The binder, a nanobody, covered a mostly helical surface of a ProQ/FinO domain-containing protein from Chromatium okenii, where charged side chains lay among hydrophobic ones beside a short loop. All structures and binding changes described here came from computation, not from lab measurements.

Target sequence: MDDLNDKPEAQPKRTPERELIELYPNCFNLKKPRPLKVGIRQDLLAAGHASKLVNSVMYGYCQRIAYLKAMRIGTARIDLQGQPAGEVTEAAAIIARDELALLRPVKSSKPKPPHRNPHPF

Starting nanobody: QVQLVESGGGLVQAEGSLRLSCLVSGDFSGALNAGWYRQAPGKQREFVARIFDDGSTNYADSVRGRFTISKDNSKKTLYLQMGSLQPEDTAVYYCRLLLDEFYWGQGTQVTVSS

Predicted structure:
């Protein structure tokens, strides 16, 4: 058996959610996310991913502050291959703005509440 | 192919109570991350309450302490218990599910009479 301190550049163990995100690198970008195609969940299901896994990824990804900030009216949405696939509507932008207000306390200097969607990725 | 169906609306007197339900149907599975919004005539749709997949909650200031959001993941159902209702709570109430897009129900009318 190999000593973990000996040689290999072992990577942290990846969750199924992280593996799914990494399978579509032109679509998912955790640091600079772009709005996703309406119906992208159905595309992932059609590609054979389990519904529970897809829903877990969608919750985690679409709740990120960076994702919500990217949801500005008229911004292009992208498909699983990173190609343009529609635009952010005014309704979607308003909802994203309202969600951001829930996640960013305006006056508190106290630590934020624990991460509300603690995904392992 | 996810559908949301609200129920439990109706006419109620001021200071009364009402319980709304929202059933998530279709090919959905997993923990609910969902909420309630409302729209009064001539106004923009506004946030009411949200419950996250881990069970934590947030409320609009106007309803905090009067409304309680809850869920039952096994029944795929979201609830809103509304107490101390006032005429300004009159609106169509919509449930919303957060996934890759915001999925909406058709709405249920709540009318609070003085």
């Amino acid at each position: 058996m190999d000593d973990l301190n000996d040689k290999p550049e072992a990577q942290p163990k990846r969750t199924p959610e992280r593996e799914l995100i990494e399978l579509y690198p032109n679509c998912f970008n955790l640091k600079k996310p772009r709005p996703l195609k309406v119906g992208i969940r159905q595309d992932l299901l059609a590609a054979g991913h389990a519904s529970k896994l897809v829903n877990s990824v969608m919750y985690g990804y679409c709740q990120r502050i960076a994702y919500l900030k990217a949801m500005r009216i008229g911004t292009a949405r992208i498909d699983l291959q990173g190609q343009p696939a529609g635009e952010v509507t005014e309704a979607a932008a308003i909802i994203a703005r309202d969600e951001l207000a829930l996640l960013r306390p305006v006056k508190s200097s106290k630590p934020k509440p624990p991460h509300r969607n603690p995904h392992p990725f | 192919q996810v559908q949301l169906v609200e129920s439990g609306g109706g006419l109620v007197q001021a200071e009364g109570s009402l319980r709304l339900s929202c059933l998530v149907s279709g090919d959905f599975s997993g923990a609910l991350n969902a909420g309630w919004y409302r729209q009064a005539p001539g106004k923009q749709r506004e946030f009411v309450a949200r419950i996250f997949d881990d069970g934590s909650t947030n409320y609009a200031d106007s309803v905090r302490g009067r409304f309680t959001i809850s869920k039952d993941n096994s029944k795929k159902t979201l609830y809103l218990q509304m107490g101390s209702l006032q005429p300004e709570d009159t609106a169509v109430y919509y449930c919303r599910l957060l996934l890759d897009e915001f999925y909406w129900g058709q709405g249920t009318q709540v009318t609070v009479s003085s």

Residues were numbered sequentially along each chain, without an antibody numbering scheme. Every substitution was made in the binder, and each candidate was built from and compared with the reference, the best design up to that point.

With R96E swapped in, the binder ended up weaker in the prediction. Arg96 in CDR3 had formed a salt bridge with target Glu99. The candidate could not be placed reliably, plausibly because two negative charges would now have faced each other.

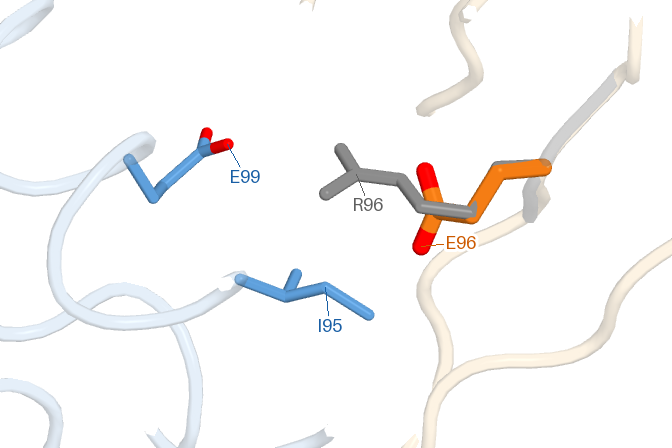
R96E overlaid on the earlier pose near target Ile95 and Glu99, with the old side chain gray, the new one orange and target residues blue. Only one of the repeated predictions is pictured each time, with dashes for its possible hydrogen bonds; the text follows the consensus of the predictions, so the two can differ.

In the screen, F52W with F102I was predicted to weaken binding greatly. Phe52 in CDR2 had rested on target Leu103, and Phe102 in CDR3 on target Ile95. No dependable pose emerged, and the cost could not be divided between the two reshaped hydrophobic contacts.

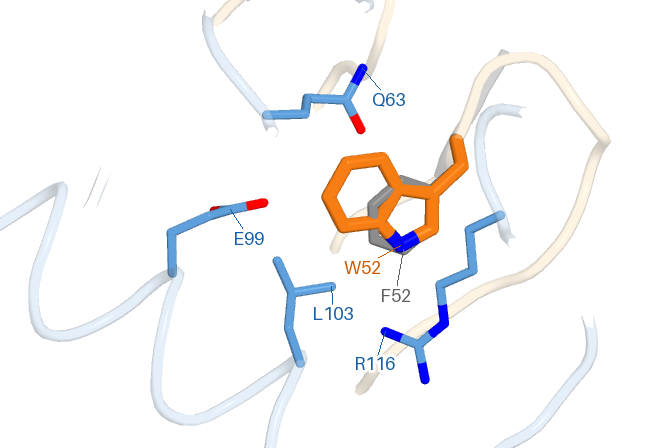
F52W overlaid on the earlier pose near target Glu99 and Leu103.

F52I and D53S in CDR2 raised predicted binding over the reference, and both were kept. Ile52 gave up the contact with target Leu103, while Ser53 hydrogen-bonded to target Tyr59, which Asp53 had only grazed. The pose shifted: binder Asn33 gained a hydrogen bond to target Glu99, though Asp27, Ser29 and Arg50 of the binder each lost one. A small neutral hydroxyl may have suited the tyrosine, but neither substitution was tested alone.

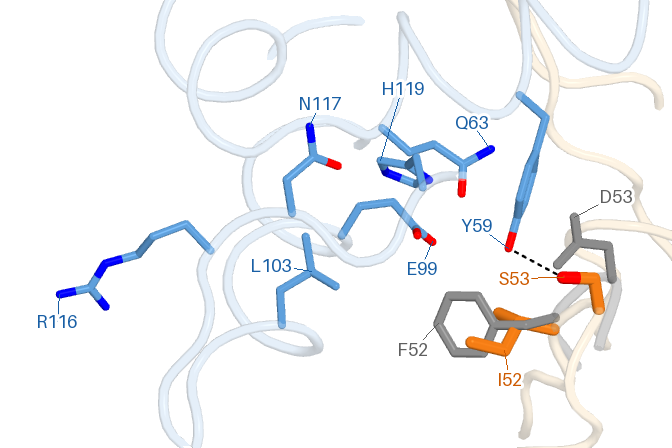
F52I and D53S with target Tyr59, Gln63 and Leu103.

Against the target, the D100G/E101D form performed better in the model and became the reference. In CDR3, Gly100 lost the packing of Asp100 against target Arg41 and Met58, while the shorter Asp101 settled against Val38 in the target's loop. The binder moved, and its framework Tyr37 gained a hydrogen bond to target Asp98. Trimming the two side chains may have let CDR3 seat differently.

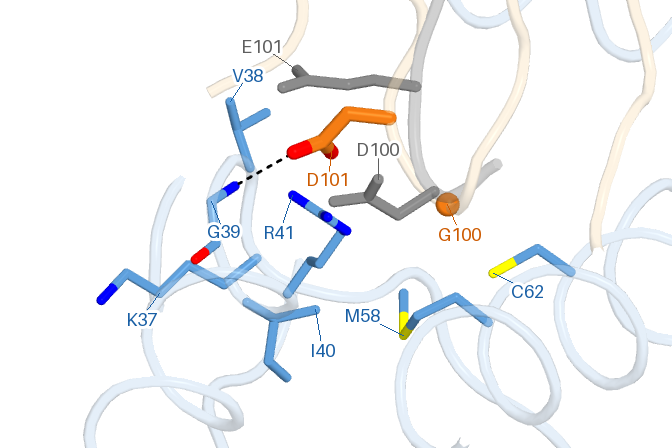
D100G and E101D with target Val38, Arg41 and Met58.

The F28L/N33F form was predicted to grip the target far less tightly, and had no trustworthy pose. In CDR1, Phe28 had lacked a steady contact, whereas Asn33 had lain against target Tyr59 and hydrogen-bonded to target Gln63 and Glu99. A phenyl ring cannot make those bonds, so position 33 was the likelier cause.

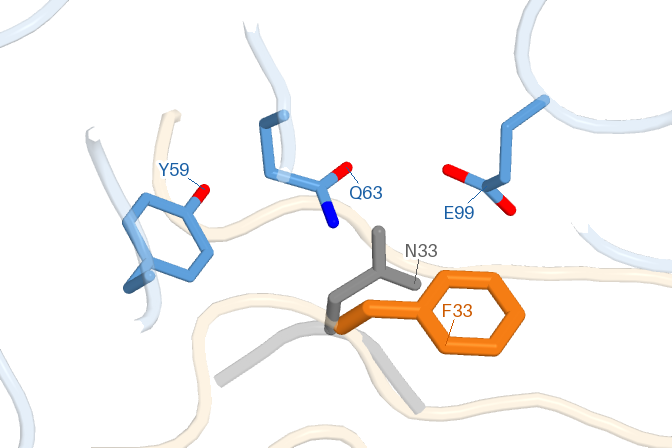
N33F overlaid on the earlier pose near target Tyr59, Gln63 and Glu99.

Swapping in A31S and R50L left a much weaker predicted binder. Ser31 in CDR1 only brushed target Tyr59, where alanine had packed. Leu50 in CDR2 still met target Leu102 but could not replace the arginine's salt bridge to target Glu99. The pose shifted, and binder Asn33 and Tyr37 lost their hydrogen bonds to target Glu99 and Asp98, suggesting that these polar contacts depended on one another.

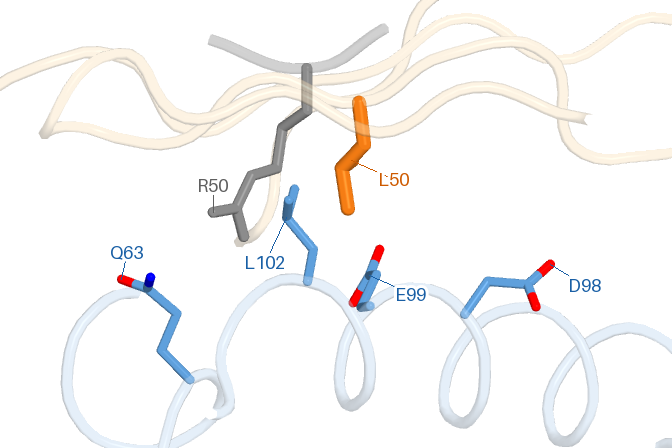
R50L with target Asp98, Glu99 and Leu102.

L98F with L99M, both in CDR3, was predicted to weaken binding. Phe98 left the leucine's place on target Ile95 and Glu99 for target Tyr59, Cys62 and Gln63. Met99 made only light contact with target Arg41 and Asn55, where leucine had packed against both and Tyr59. Both replacements were hydrophobic, so shape probably mattered.

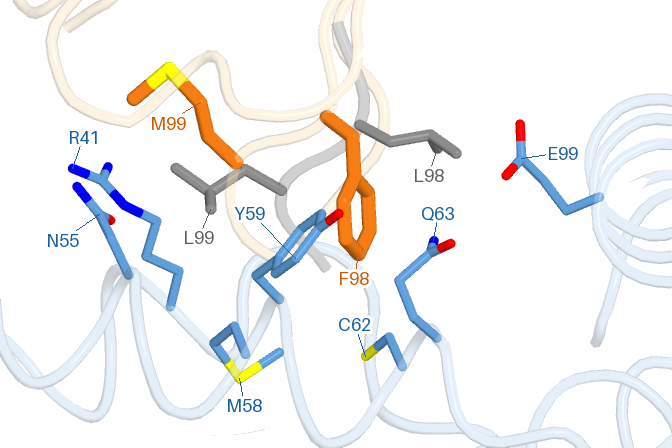
L98F and L99M with target Arg41, Asn55, Tyr59 and Gln63.

With S29A and L99S on the binder, computed binding was down against the reference. Ala29 in CDR1 lost a faint contact with target Asn55. Ser99 merely skimmed the patch around target Asn55 and Tyr59, probably being too small and polar to cover it as leucine had.

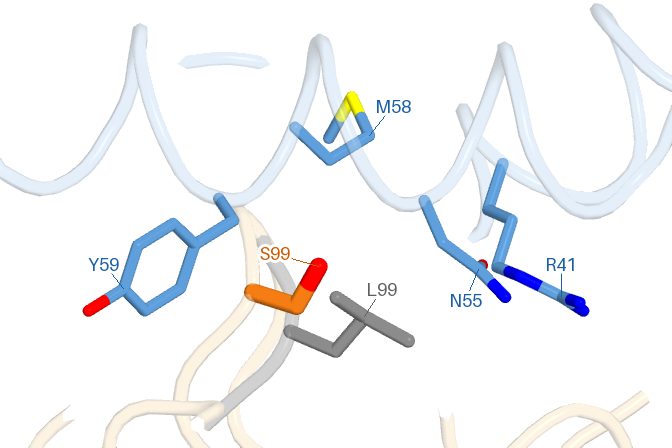
L99S with target Arg41, Asn55, Met58 and Tyr59.

The L32F form performed about on a par with the reference in the model and was not kept. Both side chains at this CDR1 position only grazed target Tyr59, so the ring appeared to add nothing.

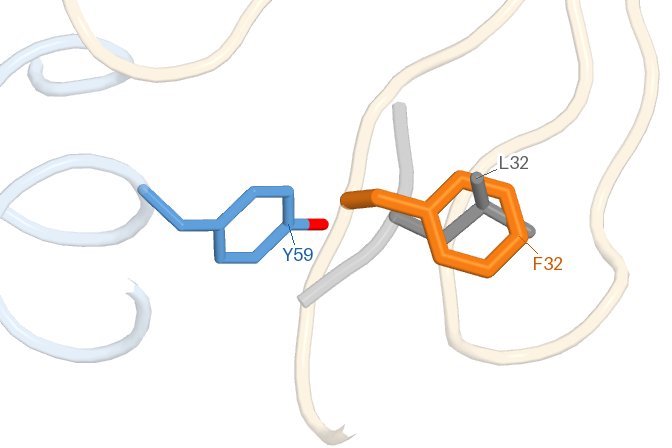
L32F beside target Tyr59.

The D27S/N33E form had a far looser predicted grip, with no reliable placement. In CDR1, Asp27 had made hydrogen bonds with target Arg41 and Ser51, and Asn33 with target Gln63 and Glu99. Glu33 would have replaced a hydrogen-bond donor with an acid next to another acid, although the loss of Asp27 may also have counted.

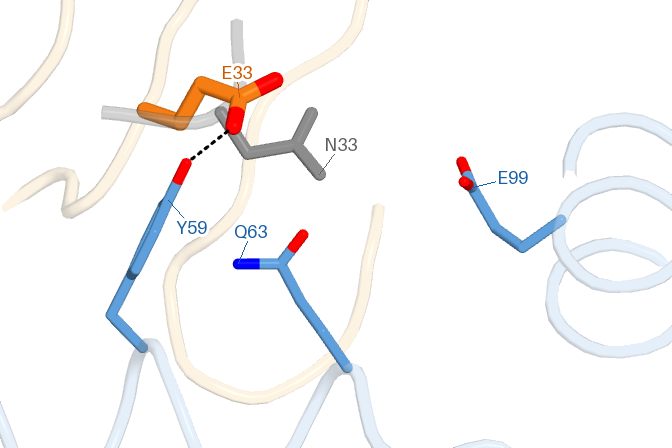
N33E with target Tyr59, Gln63 and Glu99.

Once N58Q was swapped in, the modelled binder was much weaker and its pose uncertain. Asn58 in CDR2 had rested against target Leu102. Glutamine kept the amide and added one methylene, which might have crowded the site, but that lone contact did not explain so large a drop.

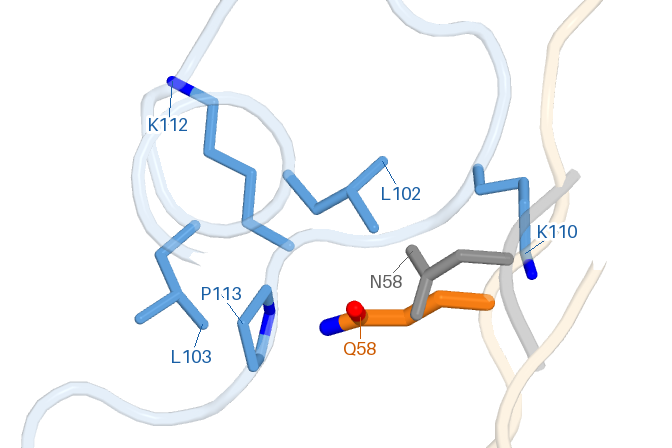
N58Q with target Leu102 and Leu103.

Y103W was predicted to strengthen binding greatly and was carried forward. Tyr103 in CDR3 had only brushed target Arg41, and Trp103 had no steady target contact, though binder Leu99 gained packing on target Met58. The larger ring may have braced CDR3 indirectly; the contacts alone did not account for the size of the gain.

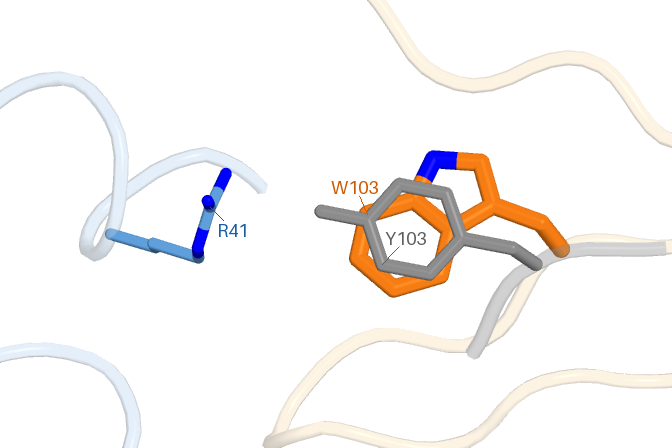
Y103W near target Arg41.

F28E and S29A in CDR1 sent computed binding far below the reference. Both positions touched the area around target Asn55 only lightly, before and after, but the pose shifted. Binder Asn33 lost its hydrogen bond to target Glu99, and binder Tyr37 switched from target Asp98 to Glu99. Replacing an aromatic ring with a charge may have unsettled the loop.

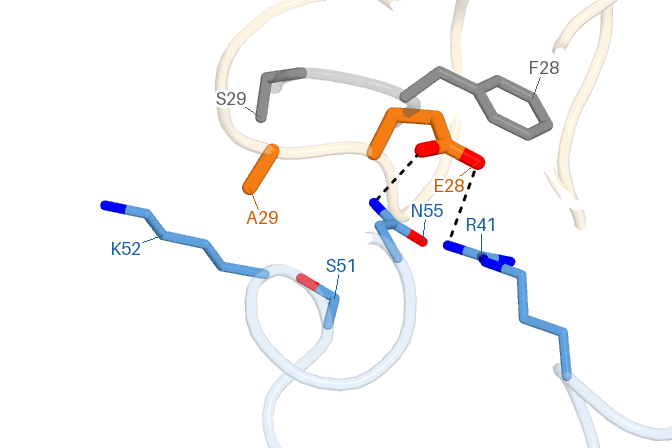
F28E and S29A with target Arg41, Ser51, Lys52 and Asn55.

Against the target, the L99Y/D101S form performed far worse in the prediction and found no convincing pose. Leu99 had fitted among target Arg41, Asn55, Met58 and Tyr59, where tyrosine may have been too bulky. Asp101 had packed against target Val38 and hydrogen-bonded to the backbone of target Gly39, contacts that serine may have been too short to keep.

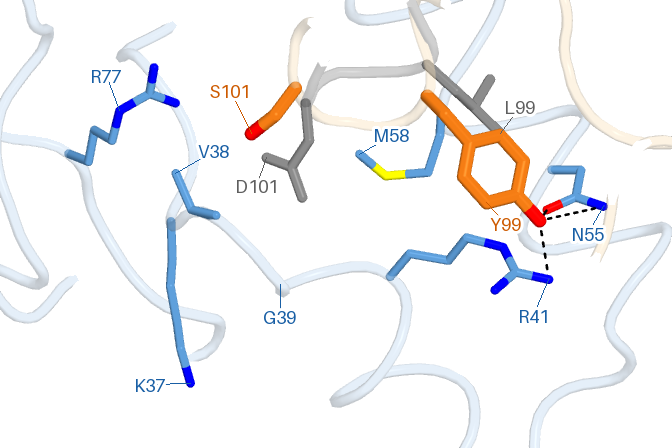
L99Y and D101S with target Val38, Gly39, Arg41 and Met58.

The N33G form was expected to hold the target much less tightly, and its position could not be resolved. Glycine removed the amide that had bonded to target Gln63 and Glu99, and may also have loosened CDR1. Made alone, this substitution supported the suspicion that losing Asn33 had hurt the earlier pairs.

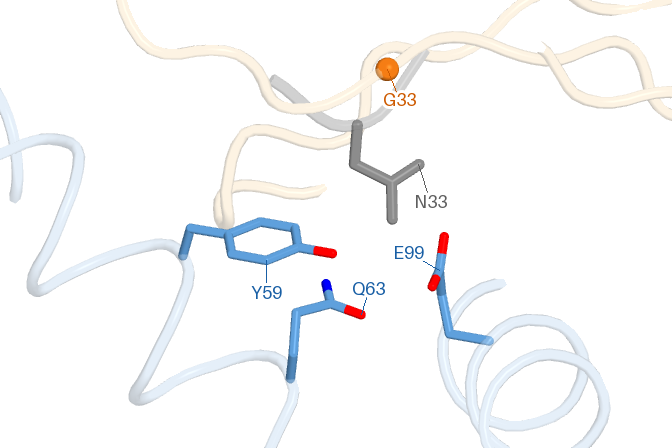
N33G with target Tyr59, Gln63 and Glu99.

With R50K and L99P swapped in, the result was a far weaker predicted binder with no credible pose. Arg50 had paired with target Glu99 and leaned on target Leu102; lysine kept the charge but lacked the broad guanidinium group. Proline removed the leucine that had covered target Met58 and its neighbors, and could have bent CDR3. Either might have been responsible.

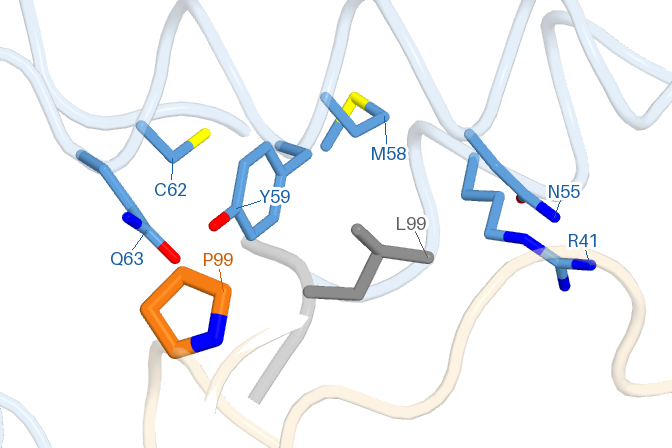
L99P overlaid on the earlier pose near target Arg41, Asn55, Met58 and Tyr59.

S29A alone was predicted to strengthen binding and was kept. Ser29 had grazed target Lys52 and Asn55, and Ala29 grazed target Arg41 and Asn55, so the contacts offered no clear reason. The result suggested that L99S and F28E had caused the losses when paired with S29A, although the L99S candidate came from an earlier reference.

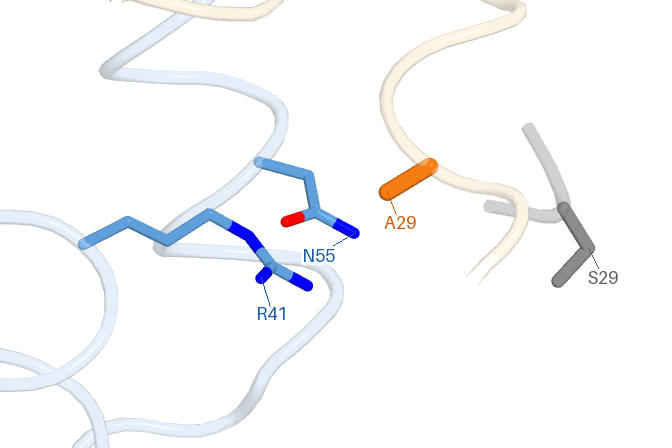
S29A near target Arg41 and Asn55, with the previous binder overlaid on the new pose.

The best design carried S29A, F52I, D53S, D100G, E101D and Y103W. It had a confidently modelled interface and was predicted to bind far better than the starting nanobody.

Its sequence: QVQLVESGGGLVQAEGSLRLSCLVSGDFAGALNAGWYRQAPGKQREFVARIISDGSTNYADSVRGRFTISKDNSKKTLYLQMGSLQPEDTAVYYCRLLLGDFWWGQGTQVTVSS

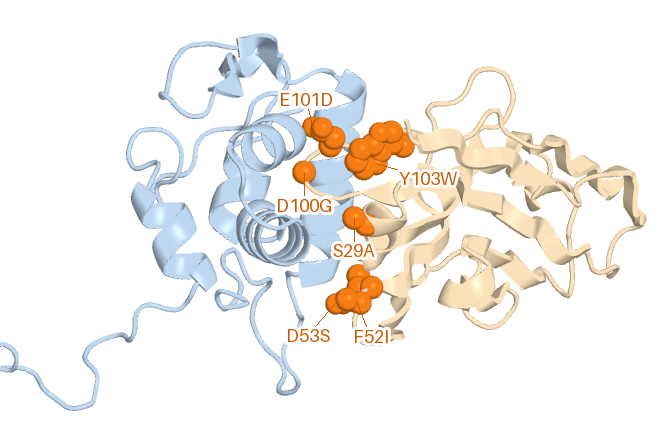
The whole final complex, with the target pale blue, the binder pale orange and side chains that differ from the start as orange spheres.

Overall, the predictions favored a binder that surrounded target Glu99 with positive charges and hydrogen-bond donors, supplied by Arg50, Arg96 and Asn33. They also favored leucine at binder position 99, against target Arg41, Asn55, Met58 and Tyr59, although its replacements were only tested in pairs. Binder Leu98 and Phe102 gave hydrophobic cover to target Ile95, and binder Phe47 and the short Asn58 met target Leu102. Polar links completed the interface, from binder Asp27, Tyr37, Ser53 and Asp101 to target Arg41, Asp98, Tyr59 and the Gly39 backbone, respectively.

Away from the main contacts, the predictions preferred alanine at binder position 29 and tryptophan at 103. They argued against placing an acid opposite target Glu99, removing the amide at binder position 33, lengthening binder Asn58, or assuming that any hydrophobic side chain could stand in for the CDR3 leucines.